Charge and shape at an antibody interface with a DUF6894 protein

A protein surface crowded with arginine and lysine poses a particular chemical problem. Its charges invite pairing with carboxylates, but both partners must shed water to meet, and the long side chains that carry those charges also offer hydrocarbon surface for packing. The site studied here, on a DUF6894 domain-containing protein from Methylobacterium, was of this kind, with basic residues spread over strand, loop and helix. All complexes were modelled, and every binding outcome is a prediction from those models rather than a measurement.

Target sequence: MPTRLYRFHCTDGHDLVADLRGKRLPTVALVRMHAERVALKLMRGGGKLDWSAWQVDVYDATGRPVTSKPFTDLLR

Starting antibody Fv: VH: EVQLVESGGGLVQPGGSLRLSCEASEITISDYQMNWVRQAPGKGLEWVSIIVDPDNIHYADSVKGRFTISRDNSKNTMYLQMNSLRAEDTAVYYCARENPFDAFDFWGQGTLVTVSS VL: QSVLTQPPSVSAAPGQKVTISCSGSSSNIGSEDVSWYQQLPGTAPKLLIYDNNKRASGIPDRFSGSKSGTSATLGITGLQTGDEADYYCGTQDKNTPEGVFGGGTKLTVL

A model of the two together, with the target as the first chain:
């Protein structure tokens, strides 16, 4: 199945956690799932930071925005 | 069935060069993040390199500047060009396909590289 | 030199269960997902477990994986002599694009 390269950067508008590797994924569903996984992993590893202004910004290989997900959408 | 077949291993002197090939069947190699993993005799697995795309390539520190990963999509083949070889590069070299969960779900049989005087 | 620490060997009798541990750090196991590989003597590694606890295709349910904190565990129940192999944990590191492996554990079925 054809895949496309995506980058999953996390930011609060001031600080950036860049996706150093990128990831090839074949479907939008997997892109959305991976964005959620990236956000949850960062919150788990980041200790007691206030994540309320943070989001995952997903870009394609040409640097075009694909989707964005606020970390607050993932909090229970 | 998916197959990955490595070739190009052999005996080489220190400072020499060797090119390994990994030919894929039943998959299009450019659809996957492809990796080289090596295993020195009697030792564990060591990650060597990944090609995500031609402009998105990474190496273990131990091989940076000496090894070059590439692929030829028309031949459905990945390569590892190894230059300035050292005794510590002696290993079986595997190519491995990465799945969407960052795990290596298919491996080739390996090709042995021996670096010895 | 392995980034992830595994016991060098474990053993148990046929039919018993065994666990193999994999200890890492916050930048690898604590932040990334764990996979497990079986390497039978003279063969290439084979994926057993990915995404911490999911079995690869064709892997029987007597193999299981779990993760807690900076440690991961492979569990094998109903041991068979054919399970004698080396077992490796693997993961990524959040700070580098590198893959990392444990040093391997030799399982002996007595």

Residues are numbered sequentially along each chain, not by an antibody scheme. Binder residues are marked VH or VL, and unmarked residues belong to the target. In the starting model, VH Asp53, Glu98 and Asp102 formed salt bridges with Arg24, Arg21 and Lys23, respectively. VL Glu32, Asp33 and Asp51 faced Arg37 and Lys41 on the helix, where VH Phe101 lay against Met33 and Arg37. Each mutant was compared with its parent, the best design up to that point.

The mutant VH E98W/N99Y ranked worse than the starting design. In CDR-H3, VH Glu98 had paired with Arg21, while VH Asn99 had only grazed Lys23. No reliable pose emerged for the mutant, so its contacts were unknown. Removing a charge and inserting adjacent aromatic rings may have disturbed the loop, and neither edit was carried forward.

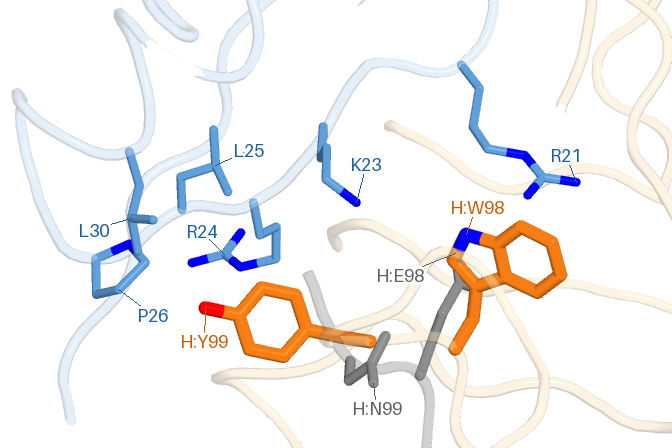
VH E98W/N99Y near Arg21, Lys23 and Arg24, with old side chains in gray, new ones in orange and target residues in blue. Here and below, any dashes link polar atoms that lie close in one sampled model; the text goes by what most predictions agree on, which may be fewer bonds.

With VH N56S/VL G30I, computed binding went up greatly. VH Ser56 in CDR-H2 kept the hydrogen bond that asparagine had made to the Arg21 backbone, and VL position 30 in CDR-L1 had no persistent contact before or after. The differences lay elsewhere: VH Gln33 packed against Lys23, VH Asp53 met Leu5, and the VL Ser31 backbone bonded to Arg44, although VH Val52 lost its packing on Arg24. Replacing a flexible glycine may have settled CDR-L1, but the contacts could not assign the gain to either edit. This mutant became the parent.

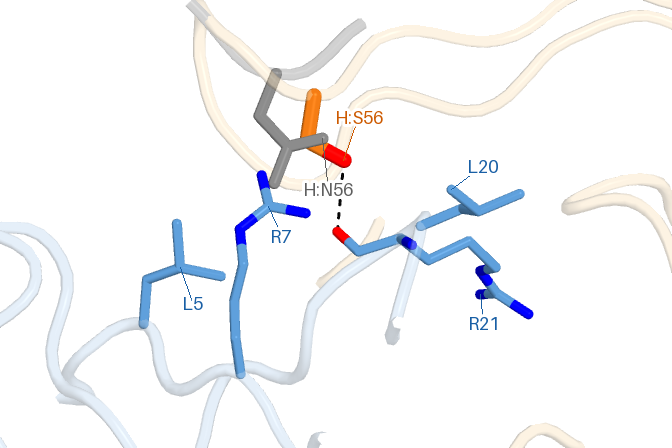
VH N56S with Leu5, Arg7, Leu20 and Arg21.

VL K94I/N95T left the ranking essentially unchanged. In CDR-L3, VL Lys94 had donated a hydrogen bond to the Gly45 backbone, whereas isoleucine lay against Lys41 and Leu42. VL position 95 made no lasting contact in either form. A polar contact appeared to have been traded for a nonpolar one of similar worth, and the parent was retained.

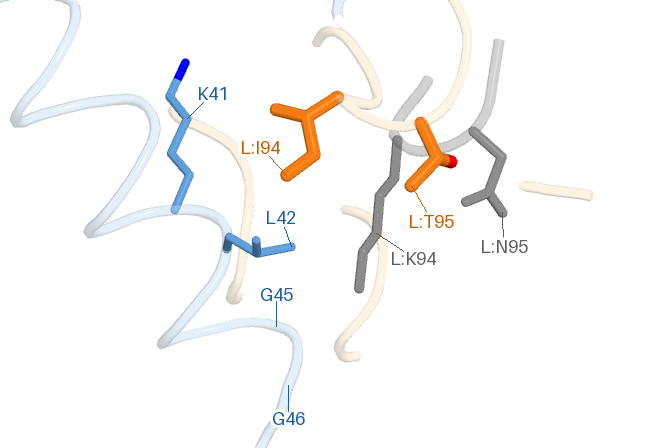
VL K94I/N95T with Lys41, Leu42, Gly45 and Gly46.

VH D102S/VL D33Y also performed about as well as the parent in silico. VH Ser102 replaced the salt bridge to Lys23 with a hydrogen bond. VL Asp33 had paired with Arg37, Lys41 and Arg44, whereas tyrosine packed along Met33, His34 and Arg37 and hydrogen-bonded to His34. Among other shifts, VH Asp31 lost its side-chain bond to the Thr3 backbone but reached Met1. New packing plausibly offset the lost ion pairs, but with no net gain the edits were dropped.

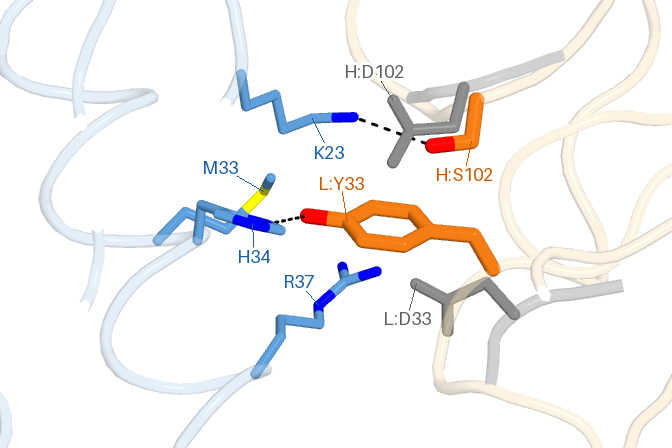
VL D33Y/VH D102S with Lys23, Met33, His34 and Arg37, the old binder overlaid on the new pose.

VH V52W/VL D33Q was predicted to destabilize the complex severely. VH Val52 had sat in light contact with Leu5 and the stretch from Arg21 to Arg24, where an indole may have had no room. Glutamine removed the charge of VL Asp33 without offering the broad face of tyrosine. The mutant could not be placed with confidence, so both explanations remained conjectural.

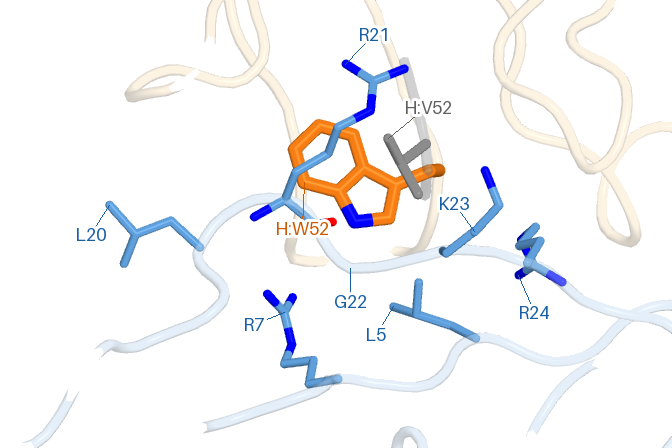
VH V52W with Leu5, Arg7 and the segment from Leu20 to Arg24.

Computed binding held level with VH D31N/I50T. In CDR-H1, VH Asp31 had packed against Pro2 and hydrogen-bonded to Thr3 through both backbone and side chain. Asparagine preserved this arrangement and added a bond to the Met1 backbone, suggesting that the charge was dispensable here. VH position 50 only brushed Arg21 in either form. VH Val52 and His58 gained packing on Arg21, while VL Gln92 and Lys94 lost hydrogen bonds, and the parent stood.

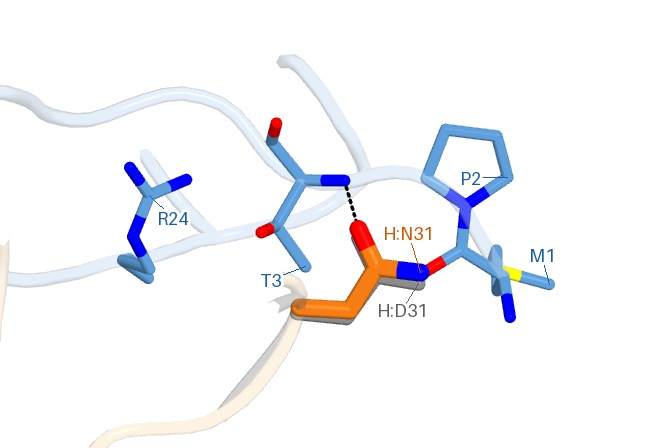
VH D31N with Met1, Pro2, Thr3 and Arg24.

The CDR-L3 mutant VL P97V/G99D outperformed the parent in silico. VL Pro97 had packed against Arg21, whereas valine covered Leu20 as well and made a backbone hydrogen bond to Arg21. VL Asp99 formed a salt bridge with that arginine where glycine had made no stable contact. VH Ile50 and His58 also closed against Arg21, while VH Glu98 and VL Gln92 released it. Enclosing the arginine's stem while pairing its charged tip probably helped, and both edits were carried forward.

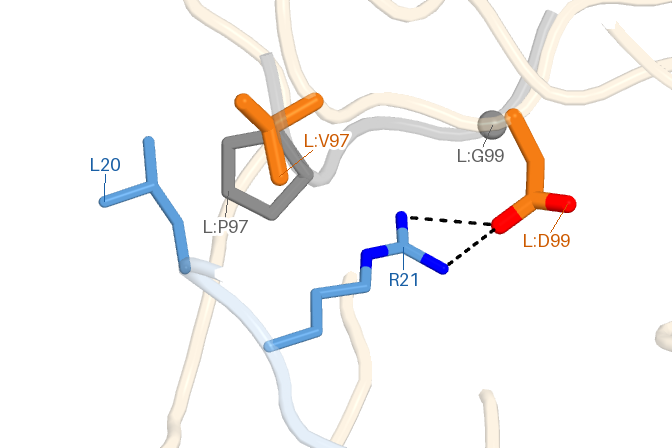
VL P97V/G99D with Leu20 and Arg21.

VH D53L/D102F ranked far below this new parent. VH Asp53 had paired with Arg24 beside Leu5, and VH Asp102 with Lys23 and Lys41. No trustworthy pose was obtained. Hydrophobic replacements would have left these basic groups short of partners, a likely cost that could not be divided between the edits.

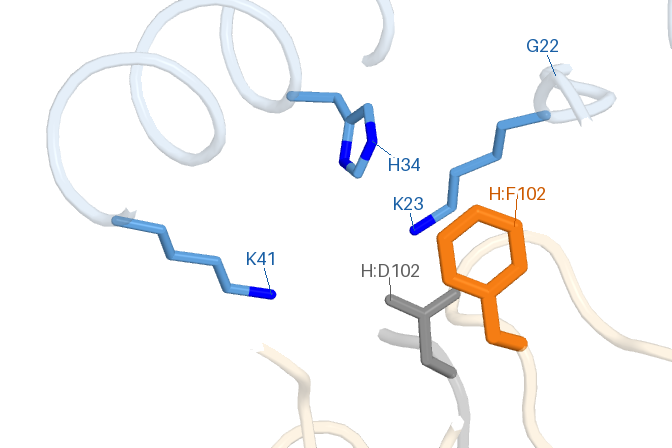
VH D102F with Gly22, Lys23, His34 and Lys41.

VH D31I/VL D51W was expected to hurt binding badly. VH Ile31 kept the backbone bond to Thr3 but lost the side-chain bond and the packing on Pro2. In CDR-L2, VL Trp51 exchanged a salt bridge with Arg37 for packing on Met33 and Arg37. VH Phe101 lost its own contact with Arg37, perhaps displaced by the indole, and the VH Ser30 backbone released Arg24. The new aromatic contact apparently did not repay these losses.

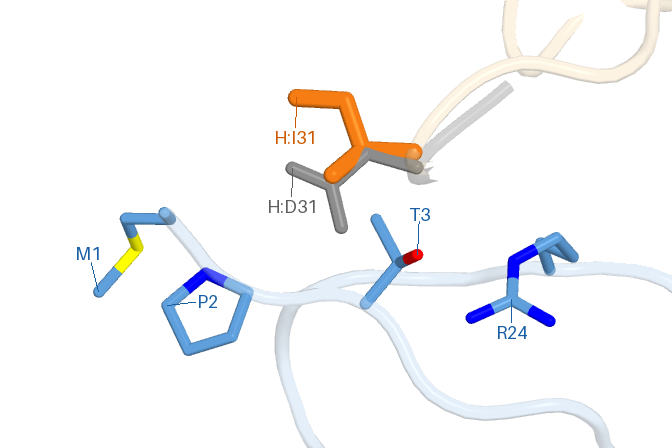
VH D31I with Met1, Pro2, Thr3 and Arg24.

Computed binding fell steeply with VH D31L/D102Y. Leucine could not reproduce the side-chain bond from VH Asp31 to the Thr3 backbone, and tyrosine could not supply the charge that VH Asp102 had offered Lys23 and Lys41. The pose was too uncertain to show which change mattered more.

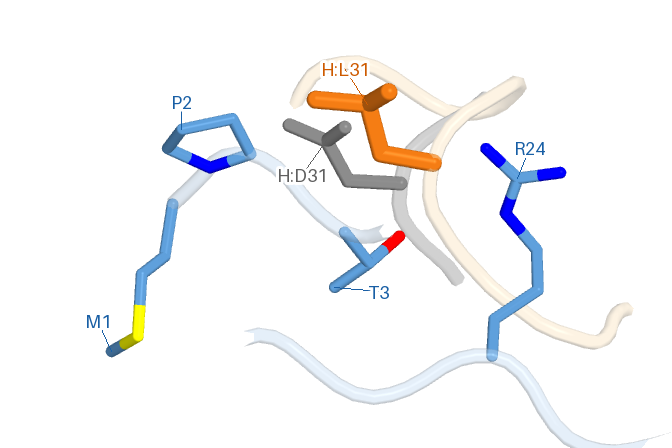
VH D31L with Met1, Pro2, Thr3 and Arg24.

VH Y32F/VL D51A was predicted neither to help nor to hurt. Either ring at VH position 32 made only glancing contact with Arg24. VL Ala51 gave up the salt bridge to Arg37, but VH Asp102 and the VH Pro100 backbone took up that arginine, while VL Asp33 lost Lys41. VL Asp51 thus seemed replaceable when a neighbour could supply the charge. The parent was kept.

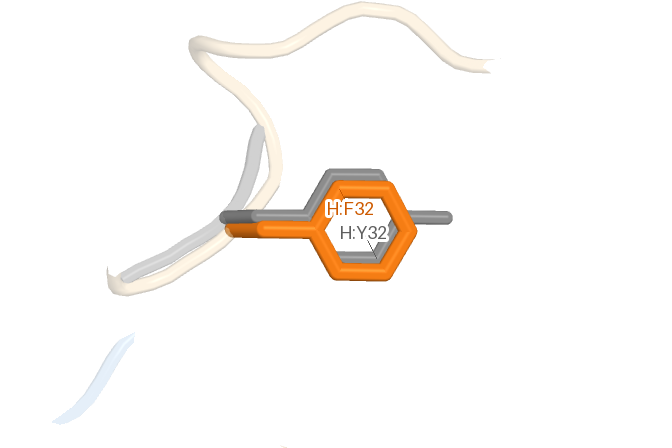
VH Y32F, with no target residue near enough to be drawn.

VH Q33K/VL V97K underperformed by a wide margin in silico. VH Gln33 had packed against Arg24 and bonded to its backbone, and VL Val97 had covered Leu20 and Arg21. Although no dependable pose was found, both lysines would have brought positive charge to closely held arginines, making repulsion a reasonable inference.

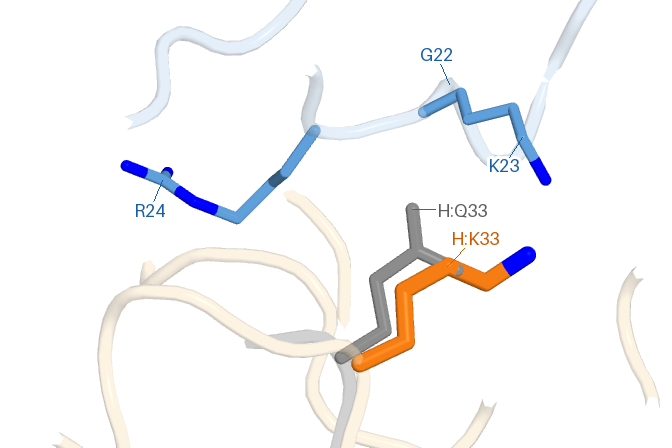
VH Q33K with Gly22, Lys23 and Arg24.

VH D31S/D102Y likewise ranked far worse. VH Ser31 retained only the backbone bond to Thr3. VH Tyr102 packed against Lys23 and His34 and hydrogen-bonded to His34, but the salt bridges of the aspartate were gone. VH Glu98 paired with Lys23 instead, and VL Asp33 lost Arg44. Every mutant with an aromatic residue at VH position 102 had fared poorly, although each had carried a second edit.

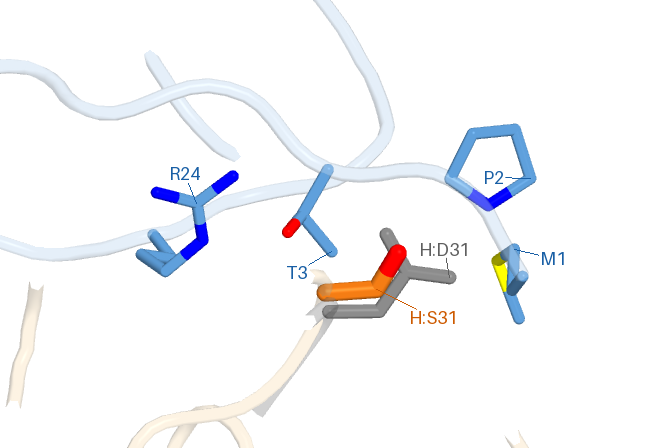
VH D31S with Met1, Pro2, Thr3 and Arg24.

The double reversion VL I30G/V97P lowered computed binding. In this parent, VL Ile30 packed against Arg44 and bonded to it through the backbone, whereas glycine merely skimmed Gly45. VL Pro97 still covered Leu20 and Arg21 but lacked valine's backbone bond, and VH Ile50 lost its packing on Arg21. Since VH Ser56 and VL Asp99 remained, at least one of VL Ile30 and Val97 evidently contributed, and both were kept.

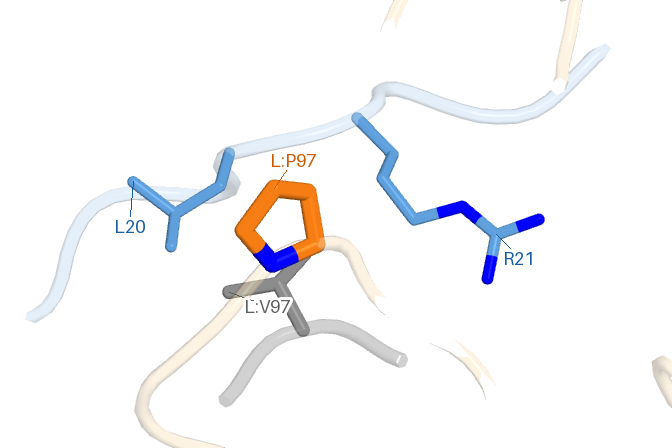
VL V97P with Leu20 and Arg21.

VH P100W/VL D51R was predicted to stabilize the complex and became the parent. VH Pro100 had offered a backbone bond to Lys23, whereas tryptophan spread over Thr3, Leu25, Pro26 and Leu30, and the VH Asn99 backbone took over the bond. VL Arg51 replaced a salt bridge with a like charge near Arg37, which paired with VH Asp102 instead, and VL Asp33 lost Lys41. Burial of the largely nonpolar patch was the likelier source of the gain, although neither edit was tested alone.

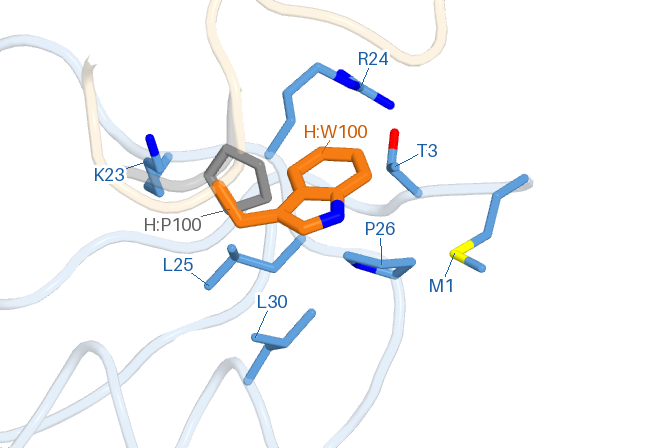
VH P100W with Met1, Thr3, Lys23, Arg24, Leu25, Pro26 and Leu30.

This mutant was the best design overall. It carried VH N56S/P100W and VL G30I/D51R/P97V/G99D, ranked far better than the start, and had a confidently predicted interface.

Final design: VH: EVQLVESGGGLVQPGGSLRLSCEASEITISDYQMNWVRQAPGKGLEWVSIIVDPDSIHYADSVKGRFTISRDNSKNTMYLQMNSLRAEDTAVYYCARENWFDAFDFWGQGTLVTVSS VL: QSVLTQPPSVSAAPGQKVTISCSGSSSNIISEDVSWYQQLPGTAPKLLIYRNNKRASGIPDRFSGSKSGTSATLGITGLQTGDEADYYCGTQDKNTVEDVFGGGTKLTVL

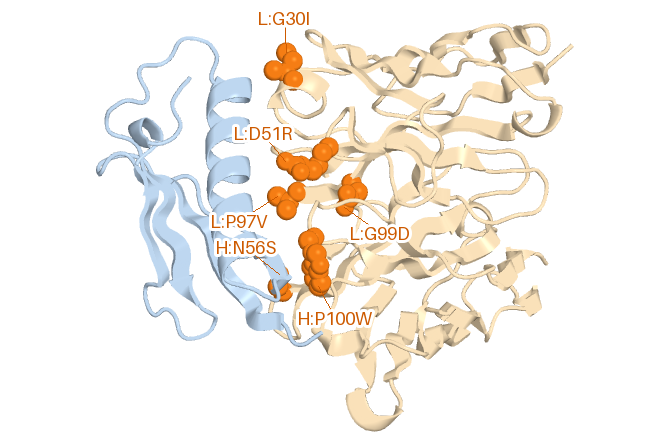
The whole final complex, with the target in pale blue, the binder in pale orange and side chains that differ from the start as orange spheres.

Taken together, the predictions favored a binder that paired the target's basic groups and covered the nonpolar surface between them. Carboxylates at VH 53, 98 and 102 and VL 32, 33 and 99 served Arg21, Lys23, Arg24, Arg37, Lys41 and Arg44, with some exchange of partners. Packing came from tryptophan at VH 100 over Leu25, Pro26 and Leu30, phenylalanine at VH 101 against Met33 and Arg37, and valine at VL 97 beside Leu20 and Arg21. Isoleucine at VL 30 accompanied the better designs, while aspartate or asparagine at VH 31 and glutamine at VH 33 suited the target's exposed backbone.

The models disfavored mutants with large rings at VH 52, 98, 99 or 102 or VL 51, leucine at VH 53, aliphatic residues or serine at VH 31, and lysines at VH 33 and VL 97. Because edits came in pairs, these cautions applied most firmly to the combinations tested. Not every carboxylate was needed, and even a positive charge was tolerated at VL 51, where other acidic residues could attend to Arg37.